Side-chain replacements in a nanobody against a putative nucleotidyltransferase

The target is a putative nucleotidyltransferase: MQVEELRNIILKALSDLNIQKVILFGSYSKGCQTSDSDIDLLVVTNDDFMPDSFMQKMAIKTKISKALGVLREVSDIDLIVHTKPMYERFLKLDSGFKRELLKTGTILYEANNA

The starting nanobody, numbered sequentially along its chain: EVQLVESGGGLVQPGGSLRLSCAASGFSFTSRDVIGWVRRAPGKGEELVARLFIRYGVTSYADSVKGRFTISADISKNTAYLQMNSLRVEDTAVYYCAKVGNKRALFLEGFGYWGQGTLVTVSS

Backbone model:
Amino acid sequence: MQVEELRNIILKALSDLNIQKVILFGSYSKGCQTSDSDIDLLVVTNDDFMPDSFMQKMAIKTKISKALGVLREVSDIDLIVHTKPMYERFLKLDSGFKRELLKTGTILYEANNA
Amino acid sequence: EVQLVESGGGLVQPGGSLRLSCAASGFSFTSRDVIGWVRRAPGKGEELVARLFIRYGVTSYADSVKGRFTISADISKNTAYLQMNSLRVEDTAVYYCAKVGNKRALFLEGFGYWGQGTLVTVSS
């Protein structure tokens, strides 16, 4: 599957949700995916709060995961979900994962800042 | 049992049109289904020409048919379609309707249910 086809599916699946950003990473972003490859996604919601419990964090993730439901039935998805404050904190970390994501990740969607 | 039955193939002149139908039997198409049309030209491998994610209304097409072919489904009639316009000699193939069968369907090998095929011949 081509990245542009995958973008269209993901954006349609999330169209009823208020999303700030979607980043594709891993093998699909690098163009080396196989039929066994996971789809690796980071989704930033438009929420302005920092989750204050595991249950609240899982509720946010479950909402996104359910919206991707049919895509998840036909491919494995490794899903990371951040609120805006979570993503801002993530960007401030000095981590190998952050550096790899920013270097090789493909922005599938980003809300208009204007 | 799950069955897919294609129809609408035949002989057509270049520039002509055909509409292929794929009737589901033993199950009903639902919004959870992912449908594809795959063709096999003489002496060539399989080519996925069109895919439809019914839930999302998202379609995709091979570059070779983009702008000429349209995949659709009518759940109320339990039927999927391939509208083929501006046909060319190189579109000559057996066309198969296919459905995801609980396997990963982002690639051709993820389609687990196939029809028997309908022959389309494009010739002067």
């Amino acid at each position: 599957m081509q990245v542009e086809e995958l973008r269209n599916i993901i954006l349609k699946a999330l169209s009823d949700l208020n999303i700030q950003k979607v980043i594709l990473f891993g093998s699909y972003s690098k163009g080396c995916q196989t039929s066994d490859s996971d789809i690796d996604l980071l989704v930033v919601t438009n929420d302005d709060f920092m989750p204050d419990s595991f249950m609240q964090k899982m509720a946010i993730k479950t909402k996104i995961s359910k919206a991707l439901g049919v895509l998840r039935e036909v491919s494995d998805i490794d899903l990371i979900v951040h609120t805006k404050p979570m993503y801002e904190r993530f960007l401030k970390l000095d981590s190998g994962f952050k550096r790899e994501l920013l270097k090789t990740g493909t922005i599938l969607y980003e809300a208009n800042n204007a | 049992e799950v069955q897919l039955v294609e129809s609408g193939g035949g002989l057509v002149q270049p520039g002509g049109s055909l509409r292929l139908s794929c009737a589901a039997s033993g199950f009903s198409f639902t919004s959870r289904d992912v449908i594809g049309w795959v063709r096999r030209a003489p002496g060539k491998g399989e080519e996925l020409v069109a895919r439809l994610f019914i839930r999302y209304g998202v379609t995709s097409y091979a570059d070779s048919v983009k702008g000429r072919f349209t995949i659709s489904a009518d759940i109320s009639k339990n039927t999927a379609y391939l509208q083929m316009n501006s046909l060319r000699v190189e579109d000559t193939a057996v066309y198969y309707c296919a459905k995801v069968g609980n396997k990963r369907a982002l690639f051709l090998e993820g389609f687990g249910y196939w029809g028997q095929g309908t022959l389309v011949t494009v010739s002067s």

All structures and binding effects described here are computed, and none has been measured.

The first design carries p.Arg55Pro in the nanobody's CDR2 loop, and it ranks lower than the start. Arg55 rests against Val70 in a target helix, whereas the proline variant cannot be placed reliably on the target. Proline has little reach and restricts the backbone, either of which could unsettle the loop. The starting sequence remains the current lead.

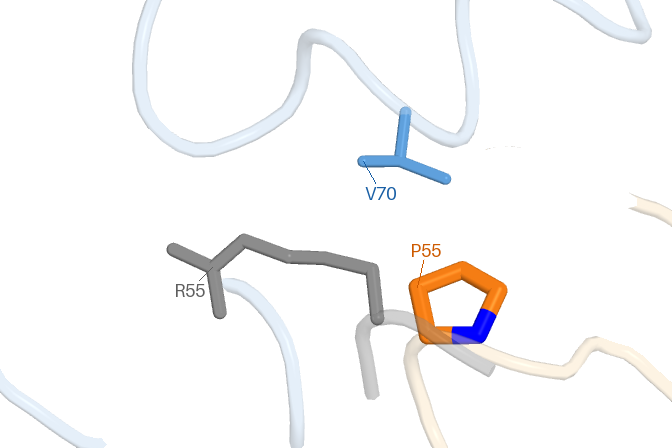
The site of p.Arg55Pro beside target Val70, with the old side chain in gray, the new one in orange and the target residue in blue. Each close-up shows one of several predicted models, with close polar atoms joined by dashes; the text goes by what most predictions agree on, which may be fewer bonds.

With p.Phe107Asn in CDR3, predicted binding is reduced. The phenylalanine ring lies against Thr34 and Ser35 in a target loop. No dependable pose emerges with asparagine, whose small, polar side chain probably cannot replace the ring's broad surface.

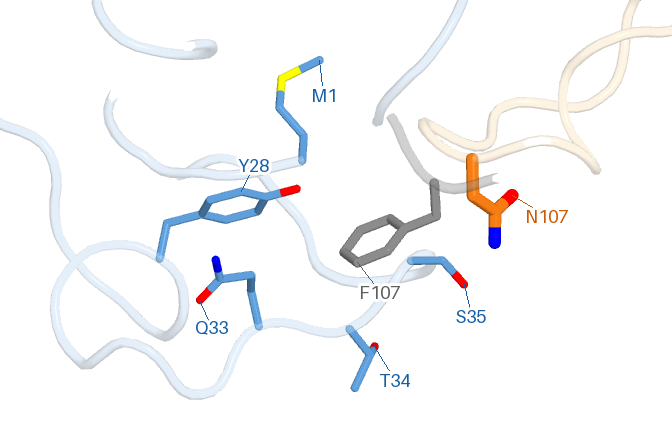
A close view of p.Phe107Asn with target Met1, Tyr28, Gln33, Thr34 and Ser35.

Next door, p.Leu106Ile makes a poorer predicted binder. Leu106 touches the target's Met1 and Ser75, and the variant's placement is uncertain. Isoleucine is the same size and similarly hydrophobic but branches closer to the backbone, which suggests that shape matters here.

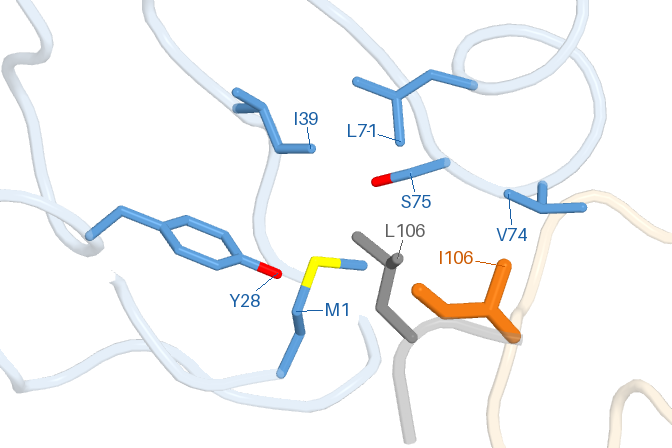
The replacement p.Leu106Ile among target Met1, Tyr28, Ile39, Leu71, Val74 and Ser75.

The design with p.Arg104Tyr, also in CDR3, ranks lower. Arg104 donates a hydrogen bond to the backbone of target Ser35 and lies against both Ser35 and Asp36. Tyrosine's contacts cannot be trusted, but giving up a flexible, positive side chain beside an aspartate is a plausible cost.

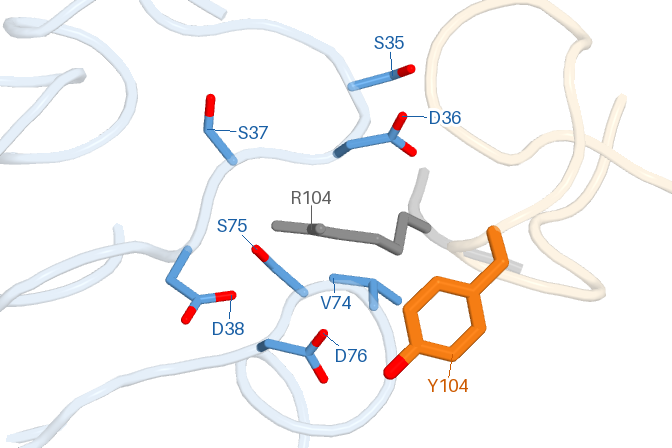
The p.Arg104Tyr variant laid onto the earlier design's pose, near target Ser35 to Asp38 and Val74 to Asp76.

Predicted binding is weaker with p.Ala105Leu. This CDR3 alanine sits against target Val74, and their backbones share a hydrogen bond. Such a close approach may leave little room for a longer side chain, although the leucine variant gives no pose firm enough to check.

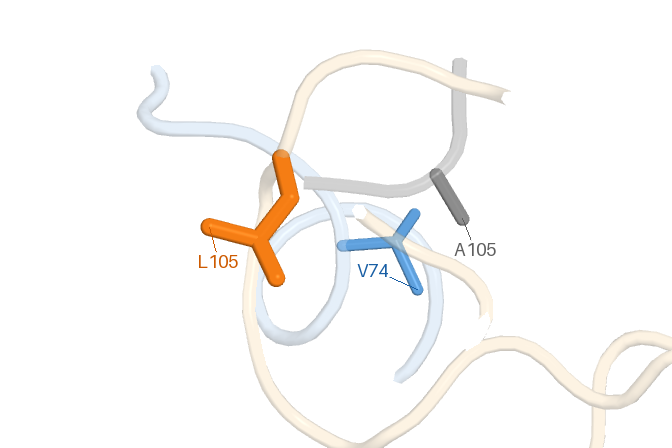
The p.Ala105Leu variant overlaid on the earlier design's pose at target Val74.

Back at position 107, p.Phe107His reduces predicted binding. Histidine keeps an aromatic ring where phenylalanine meets target Thr34 and Ser35, yet the complex is poorly defined. Its ring is smaller and more polar, so aromatic character alone appears insufficient.

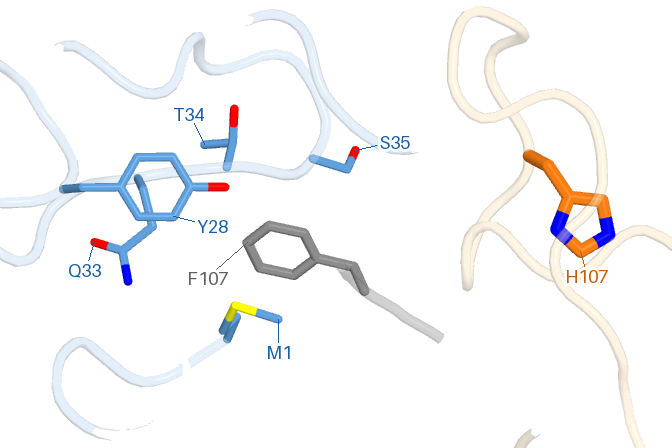
The p.Phe107His variant placed on the earlier design's pose, with target Met1, Tyr28 and Gln33 to Ser35.

In CDR2, p.Val58Leu ranks below the current lead. Val58 sits on a target helix, against Asn8, Ile9 and Lys12. Where leucine would settle is unclear, but its extra carbon and longer reach may crowd a spot that valine already fills.

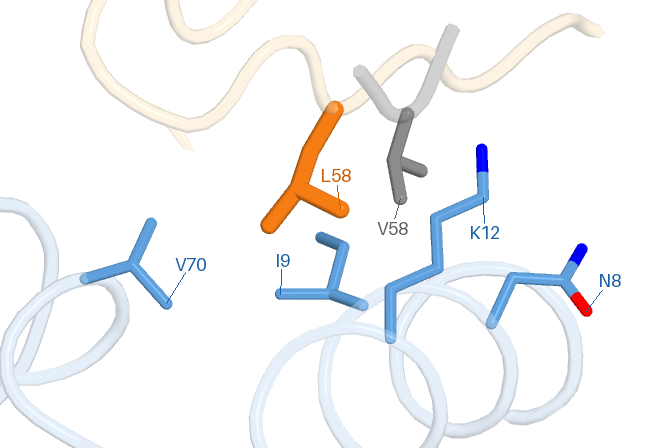
The site of p.Val58Leu with target Asn8, Ile9, Lys12 and Val70.

At the same position, p.Val58Ile is also a poorer predicted binder. Isoleucine keeps valine's branch near the backbone, but no reliable pose shows it keeping the contacts with target Asn8, Ile9 and Lys12. Both replacements here add one carbon, so limited space is a reasonable reading.

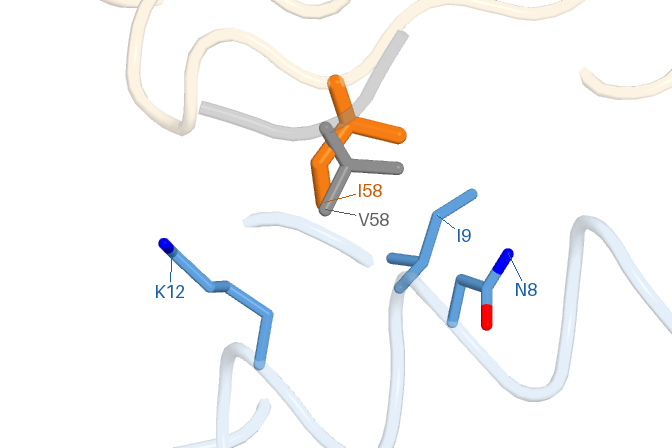
The replacement p.Val58Ile beside target Asn8, Ile9 and Lys12.

The CDR2 replacement p.Phe53Gln weakens predicted binding. Phe53 spans target Ile9 and Val74, hydrophobic residues from separate helical stretches. The glutamine variant has no well-defined placement, and a polar amide is probably a poor substitute for a ring on this oily surface.

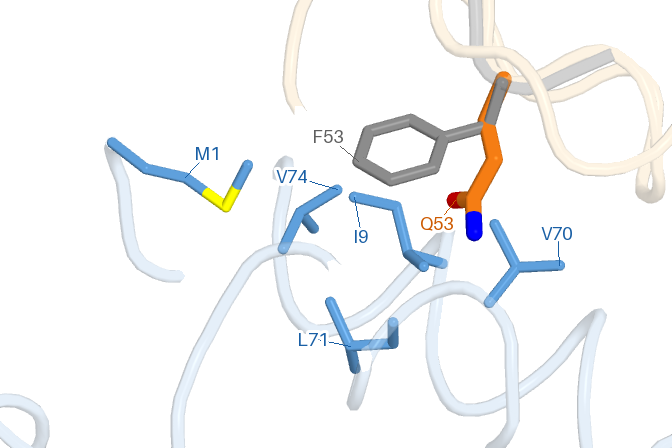
The p.Phe53Gln variant laid onto the earlier design's pose, among target Met1, Ile9, Val70, Leu71 and Val74.

In CDR1, p.Ser31Ile ranks lower, so the starting sequence is still the current lead. Ser31 only grazes target Val70, and the isoleucine variant cannot be positioned with any certainty. The contacts do not explain this result.

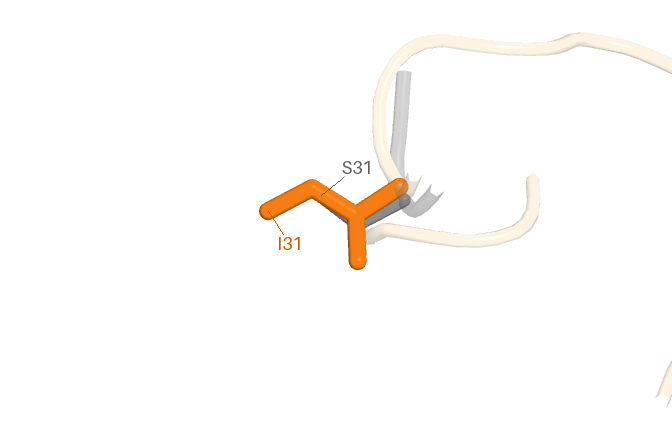
The site of p.Ser31Ile, with no target residue close enough to be drawn.

With p.Phe107Trp, predicted binding is greatly improved. Tryptophan keeps the contacts with target Thr34 and Ser35, extends to Gln2, Tyr28 and Gln33, and forms a hydrogen bond with Tyr28. Its double ring offers a wide surface together with an NH donor. Asparagine and histidine can donate hydrogen bonds too, so the benefit probably depends on tryptophan's size and reach.

Elsewhere, the nanobody's Tyr56 gains contact with target Leu71 and its Lys103 with target Glu73 and Asp76, while its Phe53 loses touch with target Val74. This design becomes the current lead, and Trp107 is carried forward.

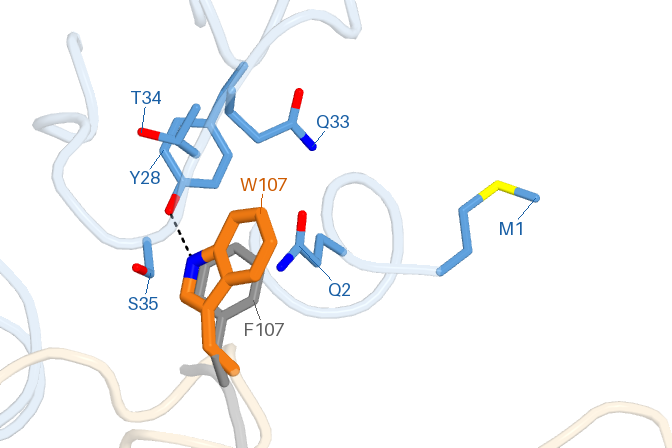
The replacement p.Phe107Trp with target Met1, Gln2, Tyr28, Gln33, Thr34 and Ser35.

Made on that background, p.Trp107Gly ranks far lower. Glycine has no side chain to cover target Gln2, Tyr28 and Gln33 to Ser35, or to reach Tyr28 with a hydrogen bond, and the complex no longer has a dependable pose. It may also loosen CDR3. The result fits the view that this position needs a large ring, and Trp107 stays.

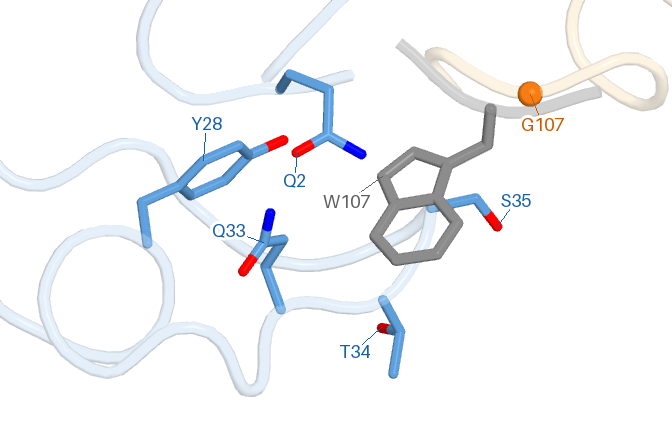
A close view of p.Trp107Gly with target Gln2, Tyr28 and Gln33 to Ser35.

The design with p.Arg55Tyr in CDR2 is a better predicted binder. Tyrosine lies against target Val70, as arginine does, and the neighbouring nanobody residue Tyr56 loses its hydrogen bond to the Val70 backbone. The contacts alone therefore do not explain the gain. A flat ring may suit the hydrophobic valine better than a flexible, charged chain, without constraining the backbone as proline does. The current lead now carries both Tyr55 and Trp107.

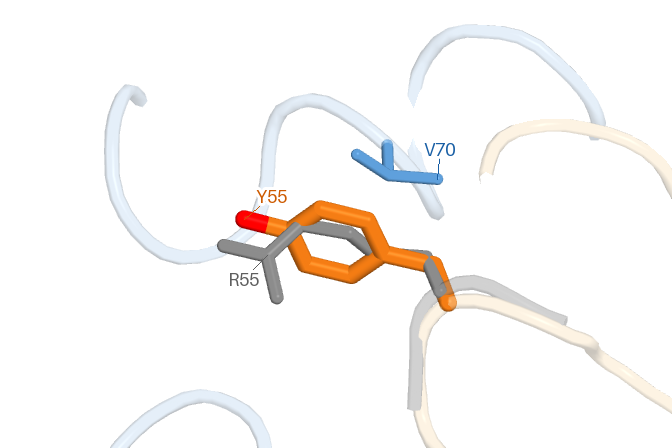
The replacement p.Arg55Tyr beside target Val70.

In CDR3, p.Asn102Leu makes predicted binding much weaker. Asn102 hardly reaches target Val74, while leucine settles against it. However, the nanobody's Val34 loses its own contact with Val74, and its Lys103 loses contact with target Ser75 and Asp76. Leucine seems to win its place at the expense of other residues, so adding a hydrophobic contact need not help the interface as a whole.

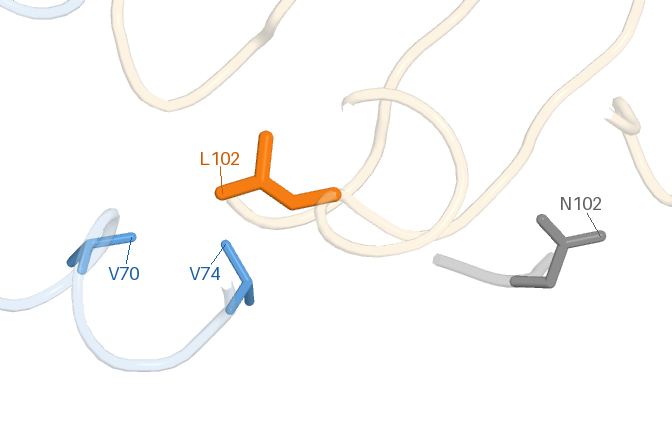
The site of p.Asn102Leu near target Val70 and Val74, with the old binder laid onto the new pose.

The design carrying p.Leu106Tyr ranks far below the current lead. In that lead, Leu106 nestles among target Gln2, Glu5, Leu6 and Tyr28, and its backbone forms a hydrogen bond with Gln2. Tyrosine makes no consistent target contact, and the nanobody shifts. Its Phe53 picks up target Met1, Leu71 and Val74, but its Arg32 loses a salt bridge to target Glu73, and its Tyr56 and Lys103 part from target Lys12 and Glu73, respectively. Together with the isoleucine result, this suggests a site closely matched to leucine's shape.

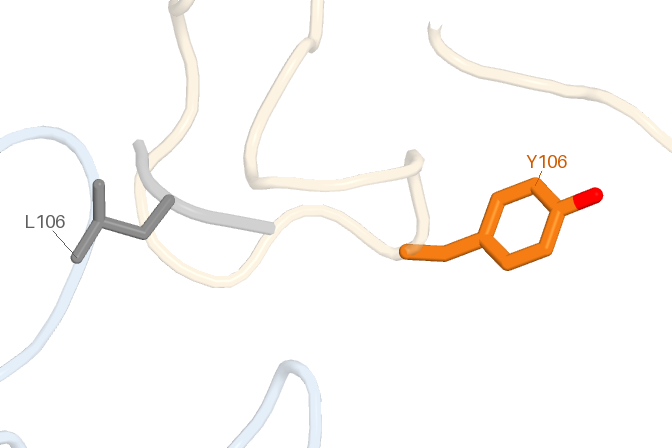
The site of p.Leu106Tyr, with the old binder overlaid on the new pose and no target residue near enough to draw.

Predicted binding is sharply reduced by p.Ala105Tyr. Alanine's packing and backbone hydrogen bond with target Val74 disappear, and tyrosine finds no lasting partner. In the shifted pose, nanobody Phe53 trades target Glu5 for Met1, Leu71 and Val74. The nanobody also loses its Arg32 salt bridge and the contact of its Val100 with target Val74. The ring probably cannot fit where the two backbones meet.

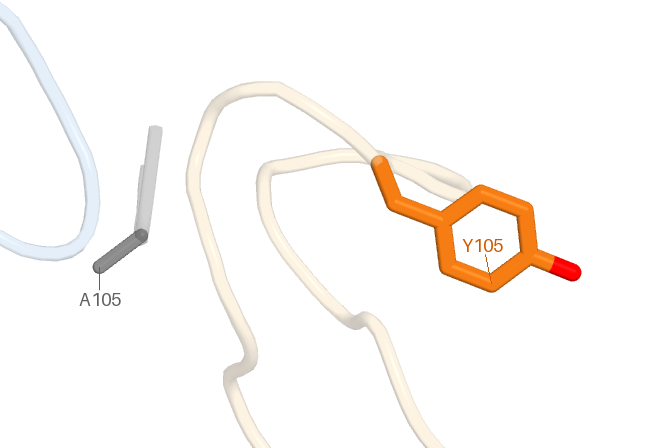
The replacement p.Ala105Tyr, with the old binder placed on the new pose and no target residue within drawing range.

At the same position, p.Ala105Ile gives a much poorer predicted binder. Isoleucine likewise fails to hold on to the target, and the pose moves, again bringing nanobody Phe53 against target Met1, Leu71 and Val74. The nanobody's Arg32 salt bridge breaks, and its Val100 and Lys103 both leave target Val74. Leucine, tyrosine and isoleucine all rank below alanine, which points to bulk as the shared problem.

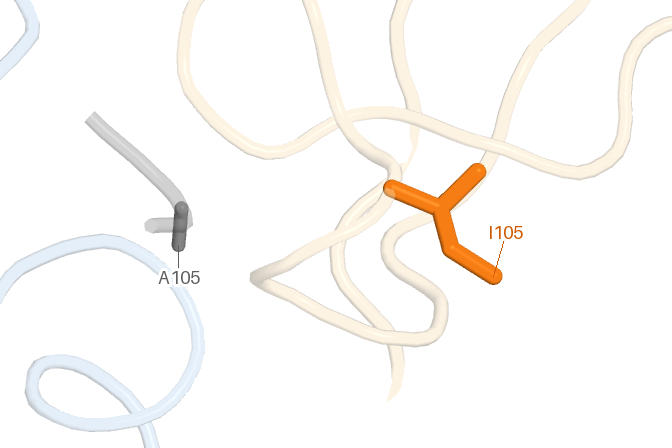
The site of p.Ala105Ile, with the old binder laid onto the new pose and no target residue close enough to show.

With p.Arg32Ile in CDR1, the design ranks far lower. In the current lead, Arg32 leans on target Val70 and forms the salt bridge with Glu73. Isoleucine could in principle touch a valine but cannot pair with a glutamate, and the variant has no trustworthy pose. Loss of the charge pair is a likely cause.

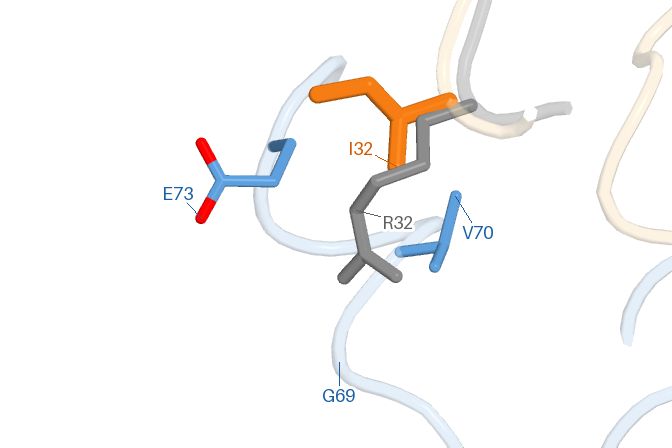
The replacement p.Arg32Ile with target Gly69, Val70 and Glu73.

The best design of the series carries p.Arg55Tyr/p.Phe107Trp. It ranks far higher than the start, and its interface is predicted with confidence.

Its sequence is: EVQLVESGGGLVQPGGSLRLSCAASGFSFTSRDVIGWVRRAPGKGEELVARLFIYYGVTSYADSVKGRFTISADISKNTAYLQMNSLRVEDTAVYYCAKVGNKRALWLEGFGYWGQGTLVTVSS

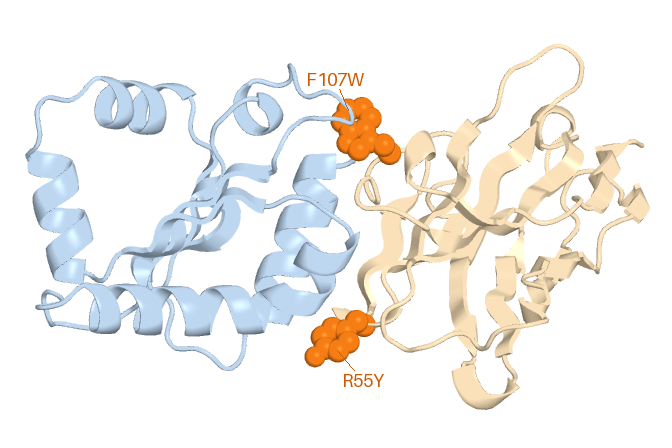
The whole final complex, with the target in pale blue, the nanobody in pale orange and the side chains from p.Arg55Tyr/p.Phe107Trp as orange spheres.

For this target, the predictions favor a closely fitted CDR3. Position 107 does best with tryptophan, which covers the target's Gln33 to Ser35 loop and forms a hydrogen bond with Tyr28. Position 106 prefers leucine, against target Gln2, Glu5, Leu6 and Tyr28, and position 105 prefers a small alanine where the backbone pairs with target Val74.

In CDR2, the predictions favor aromatic and compact hydrophobic side chains on the target's helices: Phe53 against target Glu5 and Ile9, Tyr55 against target Val70, and Val58 against target Asn8 and Ile9. The nanobody's Tyr56, which is never varied, spans both helical stretches. The modelled interface also matches positive nanobody residues to the target's acidic ones, pairing Arg32 with Glu73, Arg51 with Glu5, Lys103 with Asp76 and Arg104 with Asp36. Of these, only Arg32 and Arg104 are tested, and each ranks above its uncharged replacement.

The predictions argue against smaller or more polar side chains at nanobody positions 53 and 107, proline at 55, isoleucine at 31, leucine at 102, and added bulk at 58 or 105. Even a change as mild as leucine to isoleucine at 106 reduces predicted binding, so a hydrophobic side chain appears to help only when its shape suits the space available.